Scientist: Which surface does this nanobody cover on its target, the IIB subunit of a PTS fructose transporter from Psychromonas sp.?

The target reads: MSYKYLVYNLKDETKDHKMKKILAVTACTAGVAHTYMAAKILEKKAKERGLEIKVEKQGANGIDGRITQQDVEEASGIIFATDVGVTEMERFEGLVSVQGKVKDGIK

The starting nanobody reads: QVQLQESGGGLVQAGGSLRLSCAASGTIANLNIMGWYRQAPGKERELVASIFSNGSTSYADSVKGRFTISRDNAKNTVYLQMNSLKPEDTAVYYCAVLQFSFSGGLTMDDYWGQGTQVTVSS

The two are predicted to dock like this:
Amino acid sequence: MSYKYLVYNLKDETKDHKMKKILAVTACTAGVAHTYMAAKILEKKAKERGLEIKVEKQGANGIDGRITQQDVEEASGIIFATDVGVTEMERFEGLVSVQGKVKDGIK
Amino acid sequence: QVQLQESGGGLVQAGGSLRLSCAASGTIANLNIMGWYRQAPGKERELVASIFSNGSTSYADSVKGRFTISRDNAKNTVYLQMNSLKPEDTAVYYCAVLQFSFSGGLTMDDYWGQGTQVTVSS
């Protein structure tokens, strides 16, 4: 059964295709460890389905994996796994999005 | 939960056209991917086409230029226009949805329809 590849076209990426990339931001009140754990979970789930994902982690040490304007232009949507407000949220205006809490995502 | 209902299958002669529809109901997440798979007798199920909620599409090489996927986000419905049909397109066609949601945790859930038969006679 090959449903792992429902959204897949990783081998067929070309210069004309800017699709199949998903973004995420993780930011957690419970500390840096939870922020990175949520990022790892997102990366694993996306990989299992053949999706490219870039995860920005926001925390006390600043931003790790900062999403660039080019990333936004290439993305098909964004996941906010955040317990707190997102730094520089205006970067993501116009993207199709879903929102949830980091602590729910770690479970 | 998401329920999927396919329609539009049937018998058609080679060179003909069919349009499949799949209506999704239930709790549909804002970020989702809808698509079509097919399974011919004795073969593995294969991806035919997919479309993201933002409109981005992907196609199997075997159907490029003949099939077109589209969606109506207001109706949560995905369509597959199949033109220039060939006997090798004969299969059960399944609608599928992958969605990203936070209904009790971060989840990426897969849902499948029951399938609709497409038969292309020579």
């Amino acid at each position: 059964m090959s449903y792992k590849y429902l959204v897949y076209n990783l081998k067929d990426e070309t210069k004309d295709h800017k699709m199949k990339k998903i973004l995420a931001v993780t930011a957690c009140t419970a500390g840096v460890a939870h922020t990175y754990m949520a990022a790892k979970i997102l990366e694993k789930k996306a990989k299992e389905r053949g999706l490219e994902i870039k995860v920005e982690k926001q925390g006390a040490n600043g931003i790790d994996g900062r999403i660039t304007q080019q990333d936004v232009e290439e993305a098909s949507g964004i996941i906010f796994a955040t317990d707190v407000g997102v730094t520089e949220m205006e970067r993501f205006e116009g993207l199709v999005s879903v929102q949830g809490k980091v602590k729910d995502g770690i479970k | 939960q998401v329920q999927l209902q396919e329609s539009g299958g049937g018998l058609v002669q080679a060179g003909g056209s069919l349009r499949l529809s799949c209506a999704a109901s239930g709790t549909i997440a804002n970020l989702n991917i809808m698509g079509w798979y097919r399974q011919a007798p004795g073969k593995e199920r294969e991806l035919v086409a997919s479309i993201f909620s933002n409109g981005s599409t992907s196609y199997a090489d075997s159907v490029k230029g003949r099939f077109t996927i589209s969606r109506d986000n207001a109706k949560n419905t995905v369509y597959l226009q199949m033109n220039s049909l060939k006997p090798e397109d004969t299969a059960v066609y399944y609608c599928a949805v992958l969605q990203f949601s936070f209904s009790g945790g971060l989840t990426m859930d897969d849902y499948w329809g029951q399938g609709t038969q497409v038969t292309v006679s020579s």

Colleague: It covers hydrophobic strand residues, including the target's Ile22, Ile79 and Val98, an adjacent helix bearing Leu42, Lys45 and Arg49, and part of the N-terminal stretch. Numbering is sequential along each chain, with no antibody scheme. All structures and binding effects here are computed, and none has been checked by experiment.

Scientist: What happens when the binder's phenylalanine 52 goes to proline and leucine 98 to tryptophan?

Colleague: A large predicted loss against the start, our incumbent. In CDR2, Phe52 lies against the target's Lys20, Ile22, Leu51 and Ser76, while Leu98 in CDR3 meets its Arg49. Proline removes a broad ring and tryptophan adds bulk. Either could explain why the mutant has no reliable pose.

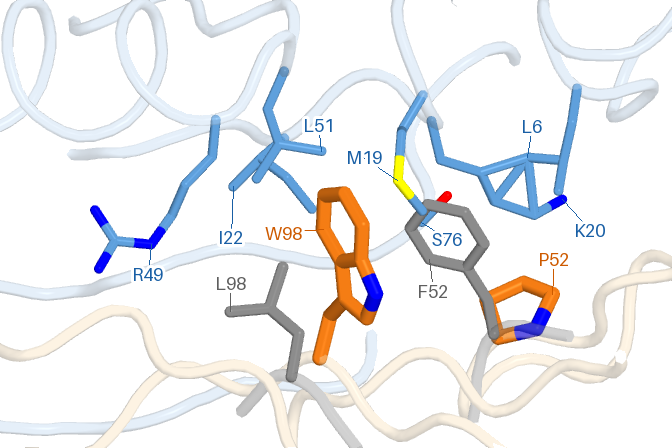
Phenylalanine 52 to proline and leucine 98 to tryptophan near target Lys20, Ile22 and Arg49, with old side chains gray, new ones orange and target residues blue. These views use one predicted model apiece and draw its polar contacts as dashes; a bond that most other predictions lack is treated as absent in the text.

Scientist: And phenylalanine 100 to asparagine with glycine 104 to tyrosine, both in CDR3?

Colleague: That is computed to be strongly unfavorable. Phe100 covers the target's Leu51 and Ile79, nonpolar partners that probably suit asparagine poorly, and Gly104 only grazes the target's Asp104. The mutant's placement is too uncertain to show new contacts.

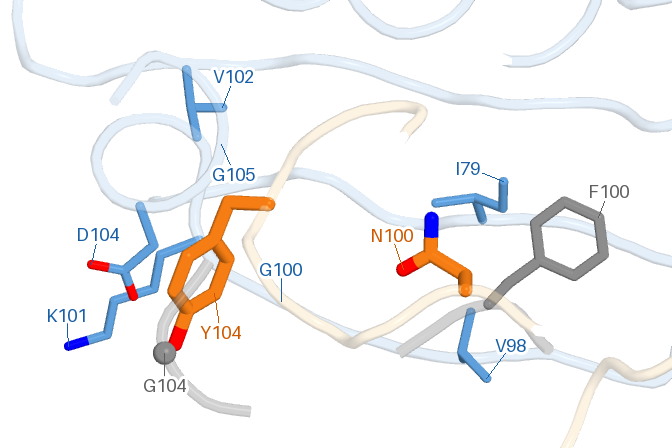
Phenylalanine 100 to asparagine and glycine 104 to tyrosine, overlaid on the earlier pose near target Ile79 and Asp104.

Scientist: What about serine 53 to phenylalanine and glycine 105 to serine?

Colleague: They bring a predicted loss. Phe53 rests on the target's Val96, which serine merely brushed, and position 105 stays peripheral. But the binder's Asn30 and Tyr37 lose their hydrogen bonds to the target backbone, which may outweigh the added packing.

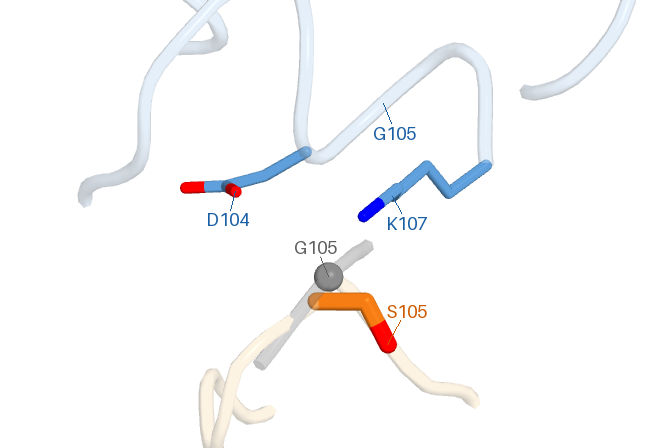
Glycine 105 to serine beside target Asp104, Gly105 and Lys107.

Scientist: Suppose phenylalanine 100 goes to tyrosine and glycine 104 to phenylalanine.

Colleague: The predicted loss is large. Tyr100 keeps the target's Ile79 and hydrogen-bonds to the backbone of Leu42 and Ala46, while Phe104 finds no lasting partner. The binder's Leu31 leaves the target's Val96, and its Phe102 leaves Ala81, so the new bonds may come at the cost of fit elsewhere.

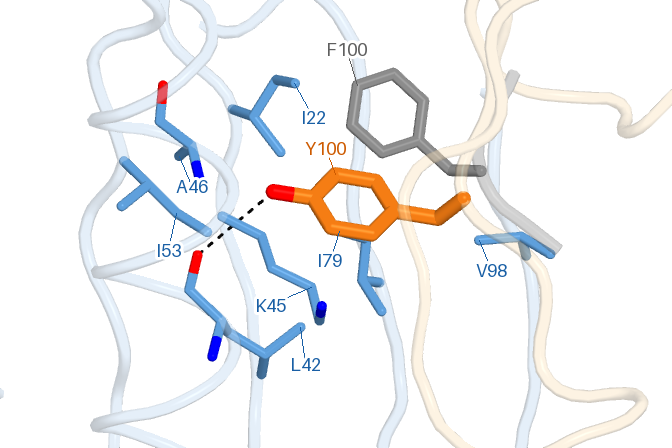
Phenylalanine 100 to tyrosine among target Leu42, Lys45, Ala46 and Ile79.

Scientist: How about valine 97 to proline with glycine 104 to aspartate?

Colleague: This pair is computed to be very unfavorable, with no dependable pose. Neither original residue makes much contact. Proline may distort the base of CDR3, or the loop may need glycine's flexibility at 104.

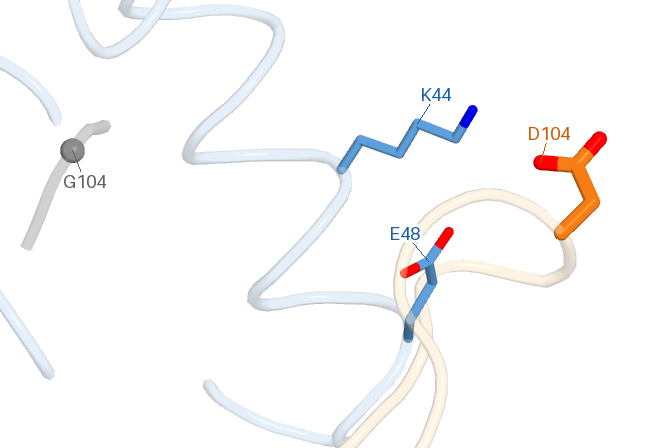
Glycine 104 to aspartate, overlaid on the earlier pose, with target Lys44 and Glu48.

Scientist: In CDR2, what of phenylalanine 52 to glutamate and asparagine 54 to histidine?

Colleague: A large loss is predicted, and the binder's position becomes uncertain. Asn54 normally sits against the target's Ser76. Glutamate could in principle pair with the target's Lys20, but is a poor substitute for a ring over Ile22 and Leu51.

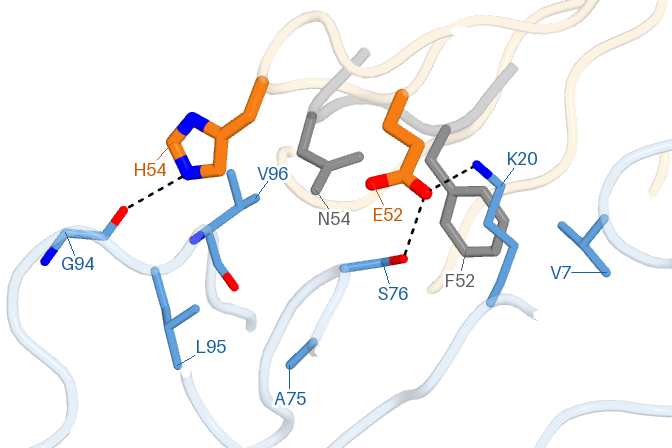
Phenylalanine 52 to glutamate and asparagine 54 to histidine near target Lys20, Ser76 and Val96.

Scientist: Take asparagine 30 to arginine, asparagine 54 to glycine and serine 101 to proline.

Colleague: Together they are computed to be highly unfavorable, yielding no trustworthy pose. Asn30 in CDR1 hydrogen-bonds to the backbone of the target's Ser97, a geometry that long arginine may miss. Ser101 has no stable contact, but proline could constrain CDR3.

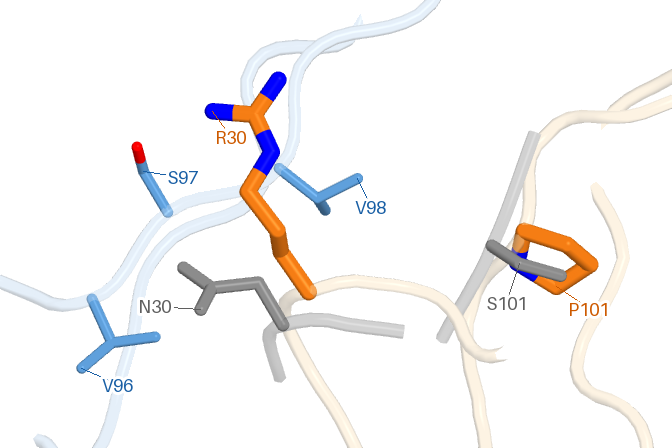
Asparagine 30 to arginine and serine 101 to proline, with target Val96, Ser97 and Val98.

Scientist: And asparagine 30 to serine, isoleucine 33 to tyrosine and asparagine 54 to glycine?

Colleague: The predicted loss is severe, and the pose unresolved. Serine may be too short to reach the target's Ser97, and tyrosine too bulky where Ile33 meets the target's Val7. The changes can't be separated.

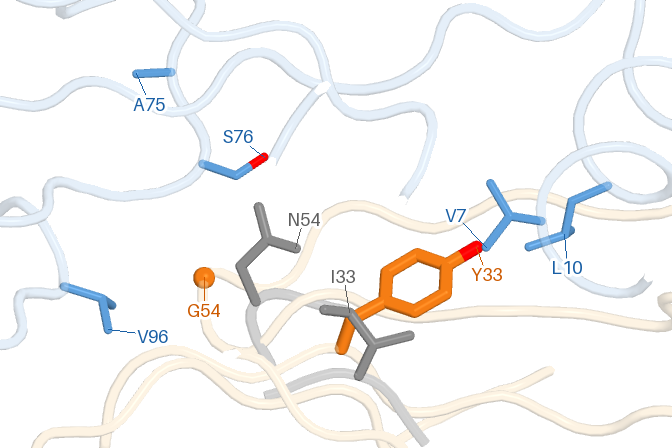
Isoleucine 33 to tyrosine and asparagine 54 to glycine near target Val7, Ser76 and Val96.

Scientist: What about isoleucine 33 to valine, asparagine 54 to glycine and aspartate 110 to glutamine?

Colleague: A predicted gain, so this mutant becomes the incumbent. Val33 touches the target's Leu6 as well as Val7. In CDR3, Gln110 gives up aspartate's salt bridge to the target's Arg49, instead lying against Tyr5 and hydrogen-bonding to the Leu6 backbone. Closer engagement of that N-terminal stretch may be the benefit. Gly54 only skims the target's Val96, and is evidently tolerated in this company.

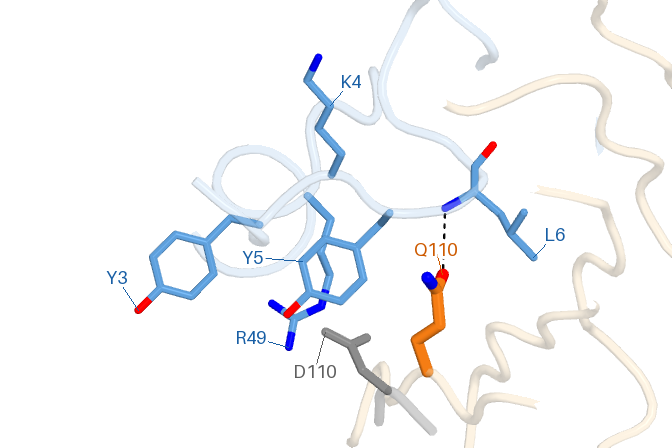
Aspartate 110 to glutamine with target Tyr5, Leu6 and Arg49.

Scientist: From there, valine 33 to threonine, serine 58 to arginine and phenylalanine 100 to leucine?

Colleague: Those are computed to be strongly unfavorable, and no clear pose emerges. Threonine puts a hydroxyl by the target's Leu6 and Val7, arginine brings positive charge near its Lys20, and leucine replaces the ring on its Leu51. Any could contribute.

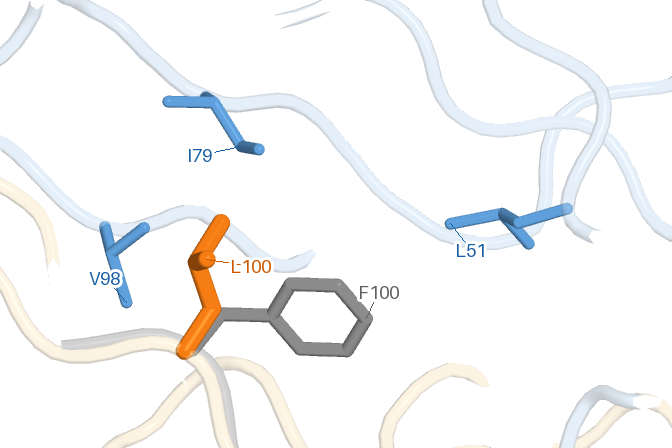
Phenylalanine 100 to leucine, overlaid on the earlier pose beside target Leu51, Ile79 and Val98.

Scientist: And serine 53 to glycine with serine 58 to threonine?

Colleague: The result is a large predicted loss. Gly53 drops a faint contact with the target's Val96, while Thr58 settles against its Thr14. These small differences don't explain the outcome.

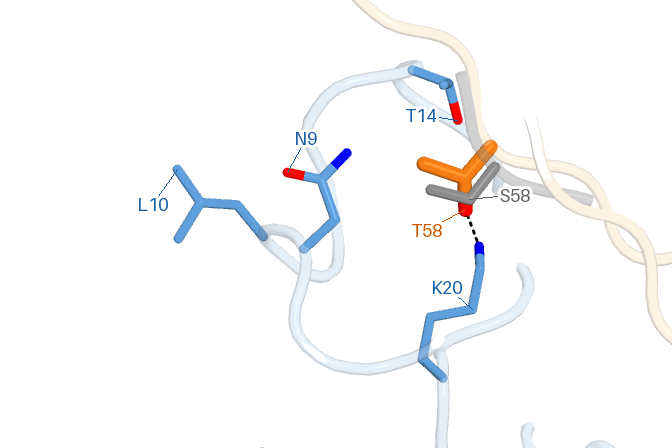
Serine 58 to threonine near target Leu10, Thr14 and Lys20.

Scientist: Consider alanine 29 to serine, glycine 35 to aspartate and phenylalanine 100 to isoleucine.

Colleague: The combination is computed to be favorable and carries forward as the incumbent. The pose shifts: Asp35 in CDR1 forms a salt bridge with the target's Lys20, and Ile100 meets Ile79 where phenylalanine met Leu51. The binder's Leu98 picks up the target's Arg49 and Leu51, Val33 releases Leu6 and Val7, and position 29 stays out of contact. Charge pairing and hydrophobic fit plausibly share the credit.

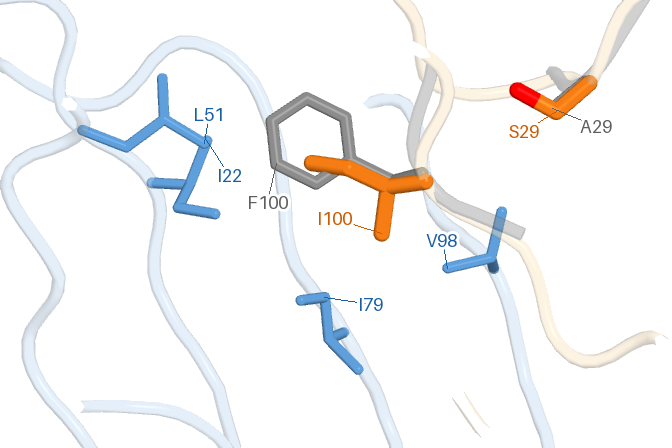
Phenylalanine 100 to isoleucine and alanine 29 to serine, with target Ile22, Leu51 and Ile79.

Scientist: What follows from asparagine 30 to leucine, serine 56 to glutamine and isoleucine 100 to tryptophan?

Colleague: A heavy predicted loss, without a credible pose. Leucine's side chain cannot hydrogen-bond to the target's Ser97, glutamine may overshoot the bond Ser56 makes to the target's Ser76, and tryptophan may crowd its Ile79.

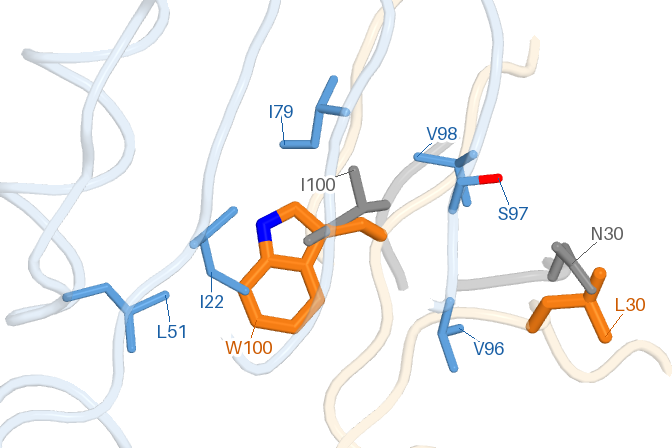
Isoleucine 100 to tryptophan and asparagine 30 to leucine near target Ile79 and Ser97.

Scientist: And serine 56 to glycine, leucine 98 to tyrosine and isoleucine 100 to leucine?

Colleague: This mutant is computed to be markedly unfavorable. In a shifted pose, Leu100 reaches the target's Met19 and Ile22 besides Ile79, and Tyr98 trades Arg49 and Leu51 for Lys18. Gly56 cannot keep the bond to the target's Ser76, and the binder's Asp35 and Phe52 both lose Lys20, which may cost more than the new packing returns.

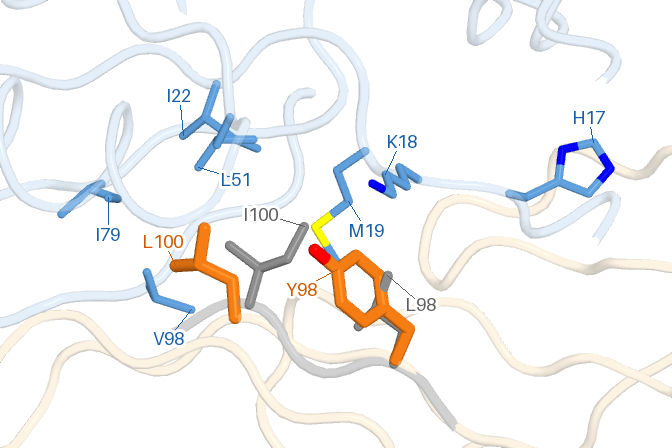
Isoleucine 100 to leucine and leucine 98 to tyrosine, with the old binder overlaid on the new pose near target Lys18, Met19 and Ile79.

Scientist: How do phenylalanine 52 to isoleucine, serine 53 to alanine and phenylalanine 102 to leucine fare?

Colleague: They give a large predicted loss and no convincing placement. Phe102 in CDR3 spreads across the target's Ile79, Ala81, Val98, Gln99, Gly100 and Asp104, and Phe52 across Lys20, Ile22 and Ser76. Smaller aliphatic groups probably cannot cover as much, though alanine also removes the hydroxyl at 53.

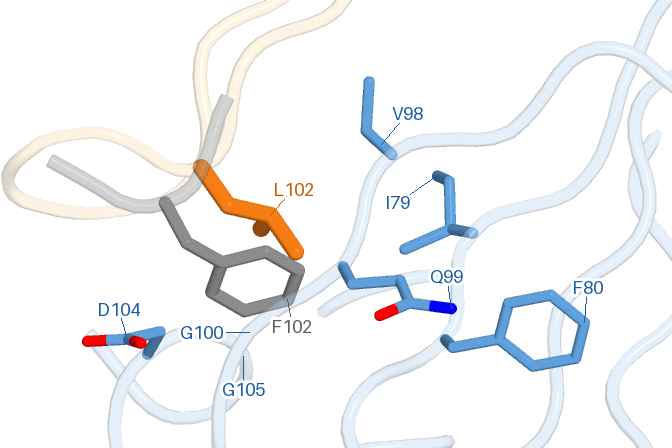
Phenylalanine 102 to leucine against target Ile79, Val98, Gln99 and Gly100.

Scientist: What about serine 29 to alanine, leucine 31 to phenylalanine and aspartate 35 to glycine?

Colleague: There is a predicted loss. The pose moves, and Phe31 in CDR1 adds the target's Ile22, Ser76, Ile78 and Ile79 but leaves Val98. Ala29 makes no lasting contact, and Gly35 forfeits the salt bridge to the target's Lys20. That suggests the bridge matters, without isolating it.

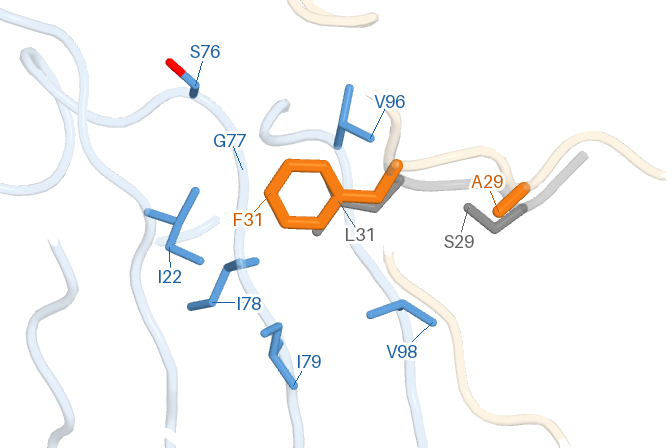
Leucine 31 to phenylalanine and serine 29 to alanine, with target Ile22, Ile79 and Val96.

Scientist: And serine 53 to proline with isoleucine 100 to valine?

Colleague: The pair is computed to be very unfavorable. Val100 retains the target's Ile79, and Pro53 presses on Ser76 and Val96. However, the binder's Asn30 loses its bond to Ser97, Leu31 loses Val96 and Phe52 loses Ile22. Proline may be displacing CDR1 and CDR2.

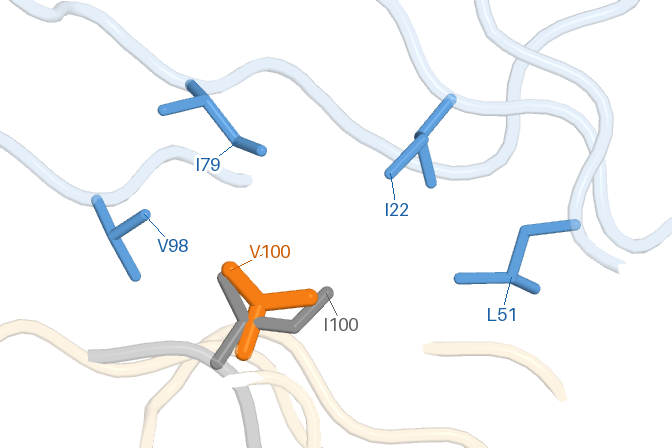
Isoleucine 100 to valine among target Ile22, Leu51, Ile79 and Val98.

Scientist: What of tyrosine 59 to leucine and leucine 98 to isoleucine?

Colleague: That brings a predicted gain and a new incumbent. Ile98 keeps the target's Arg49 but releases Leu51, and the binder's Gln110 now also lies along Arg49. Leu59 in CDR2 just grazes the target's Asp16, where tyrosine had no stable partner. Better packing around the arginine is possible, but the contacts say little.

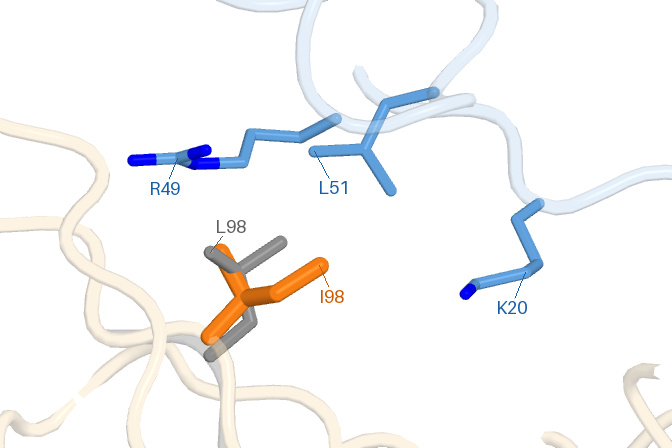
Leucine 98 to isoleucine beside target Lys20, Arg49 and Leu51.

Scientist: Which design comes out best overall?

Colleague: That one, with a large predicted gain over the start and a confidently modeled interface. It carries Ser29, Val33, Asp35, Gly54, Leu59, Ile98, Ile100 and Gln110.

Its sequence is: QVQLQESGGGLVQAGGSLRLSCAASGTISNLNVMDWYRQAPGKERELVASIFSGGSTSLADSVKGRFTISRDNAKNTVYLQMNSLKPEDTAVYYCAVIQISFSGGLTMDQYWGQGTQVTVSS

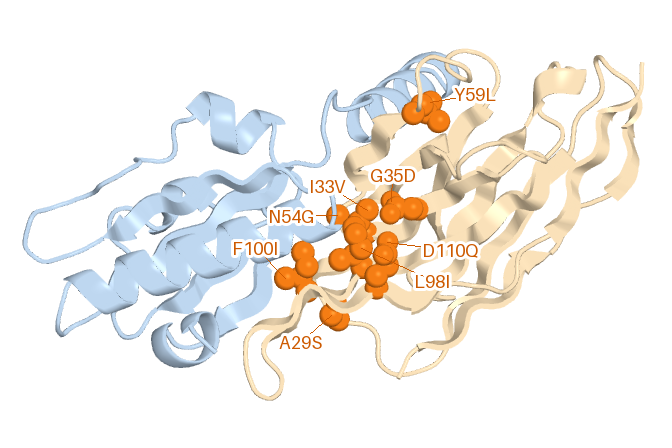
The final complex, target pale blue and binder pale orange, with side chains that differ from the start as orange spheres.

Scientist: So what does this target want from a binder?

Colleague: The predictions favor hydrophobic cover of its strands: Leu31 on the target's Val96 and Val98, aromatic Phe52 on Lys20 and Ile22, and Ile100 with aromatic Phe102 around Ile79. Along the helix, the binder's Ile98, Leu106, Met108 and Gln110 lie against the target's Leu42, Lys45 and Arg49, with no salt bridge needed at 110. Short polar side chains complete the interface: Asn30 to the target's Ser97 backbone, Asp35 to Lys20, and Ser56 to His17 and Ser76.

Since changes always come in groups, the cautions are inferences. The predictions argue against replacing the binder's Asn30, Phe52, Ser53 or Gly104, against large aromatics at 98, against polar or larger groups at 100, and against extra packing that sacrifices those hydrogen bonds or the salt bridge to Lys20.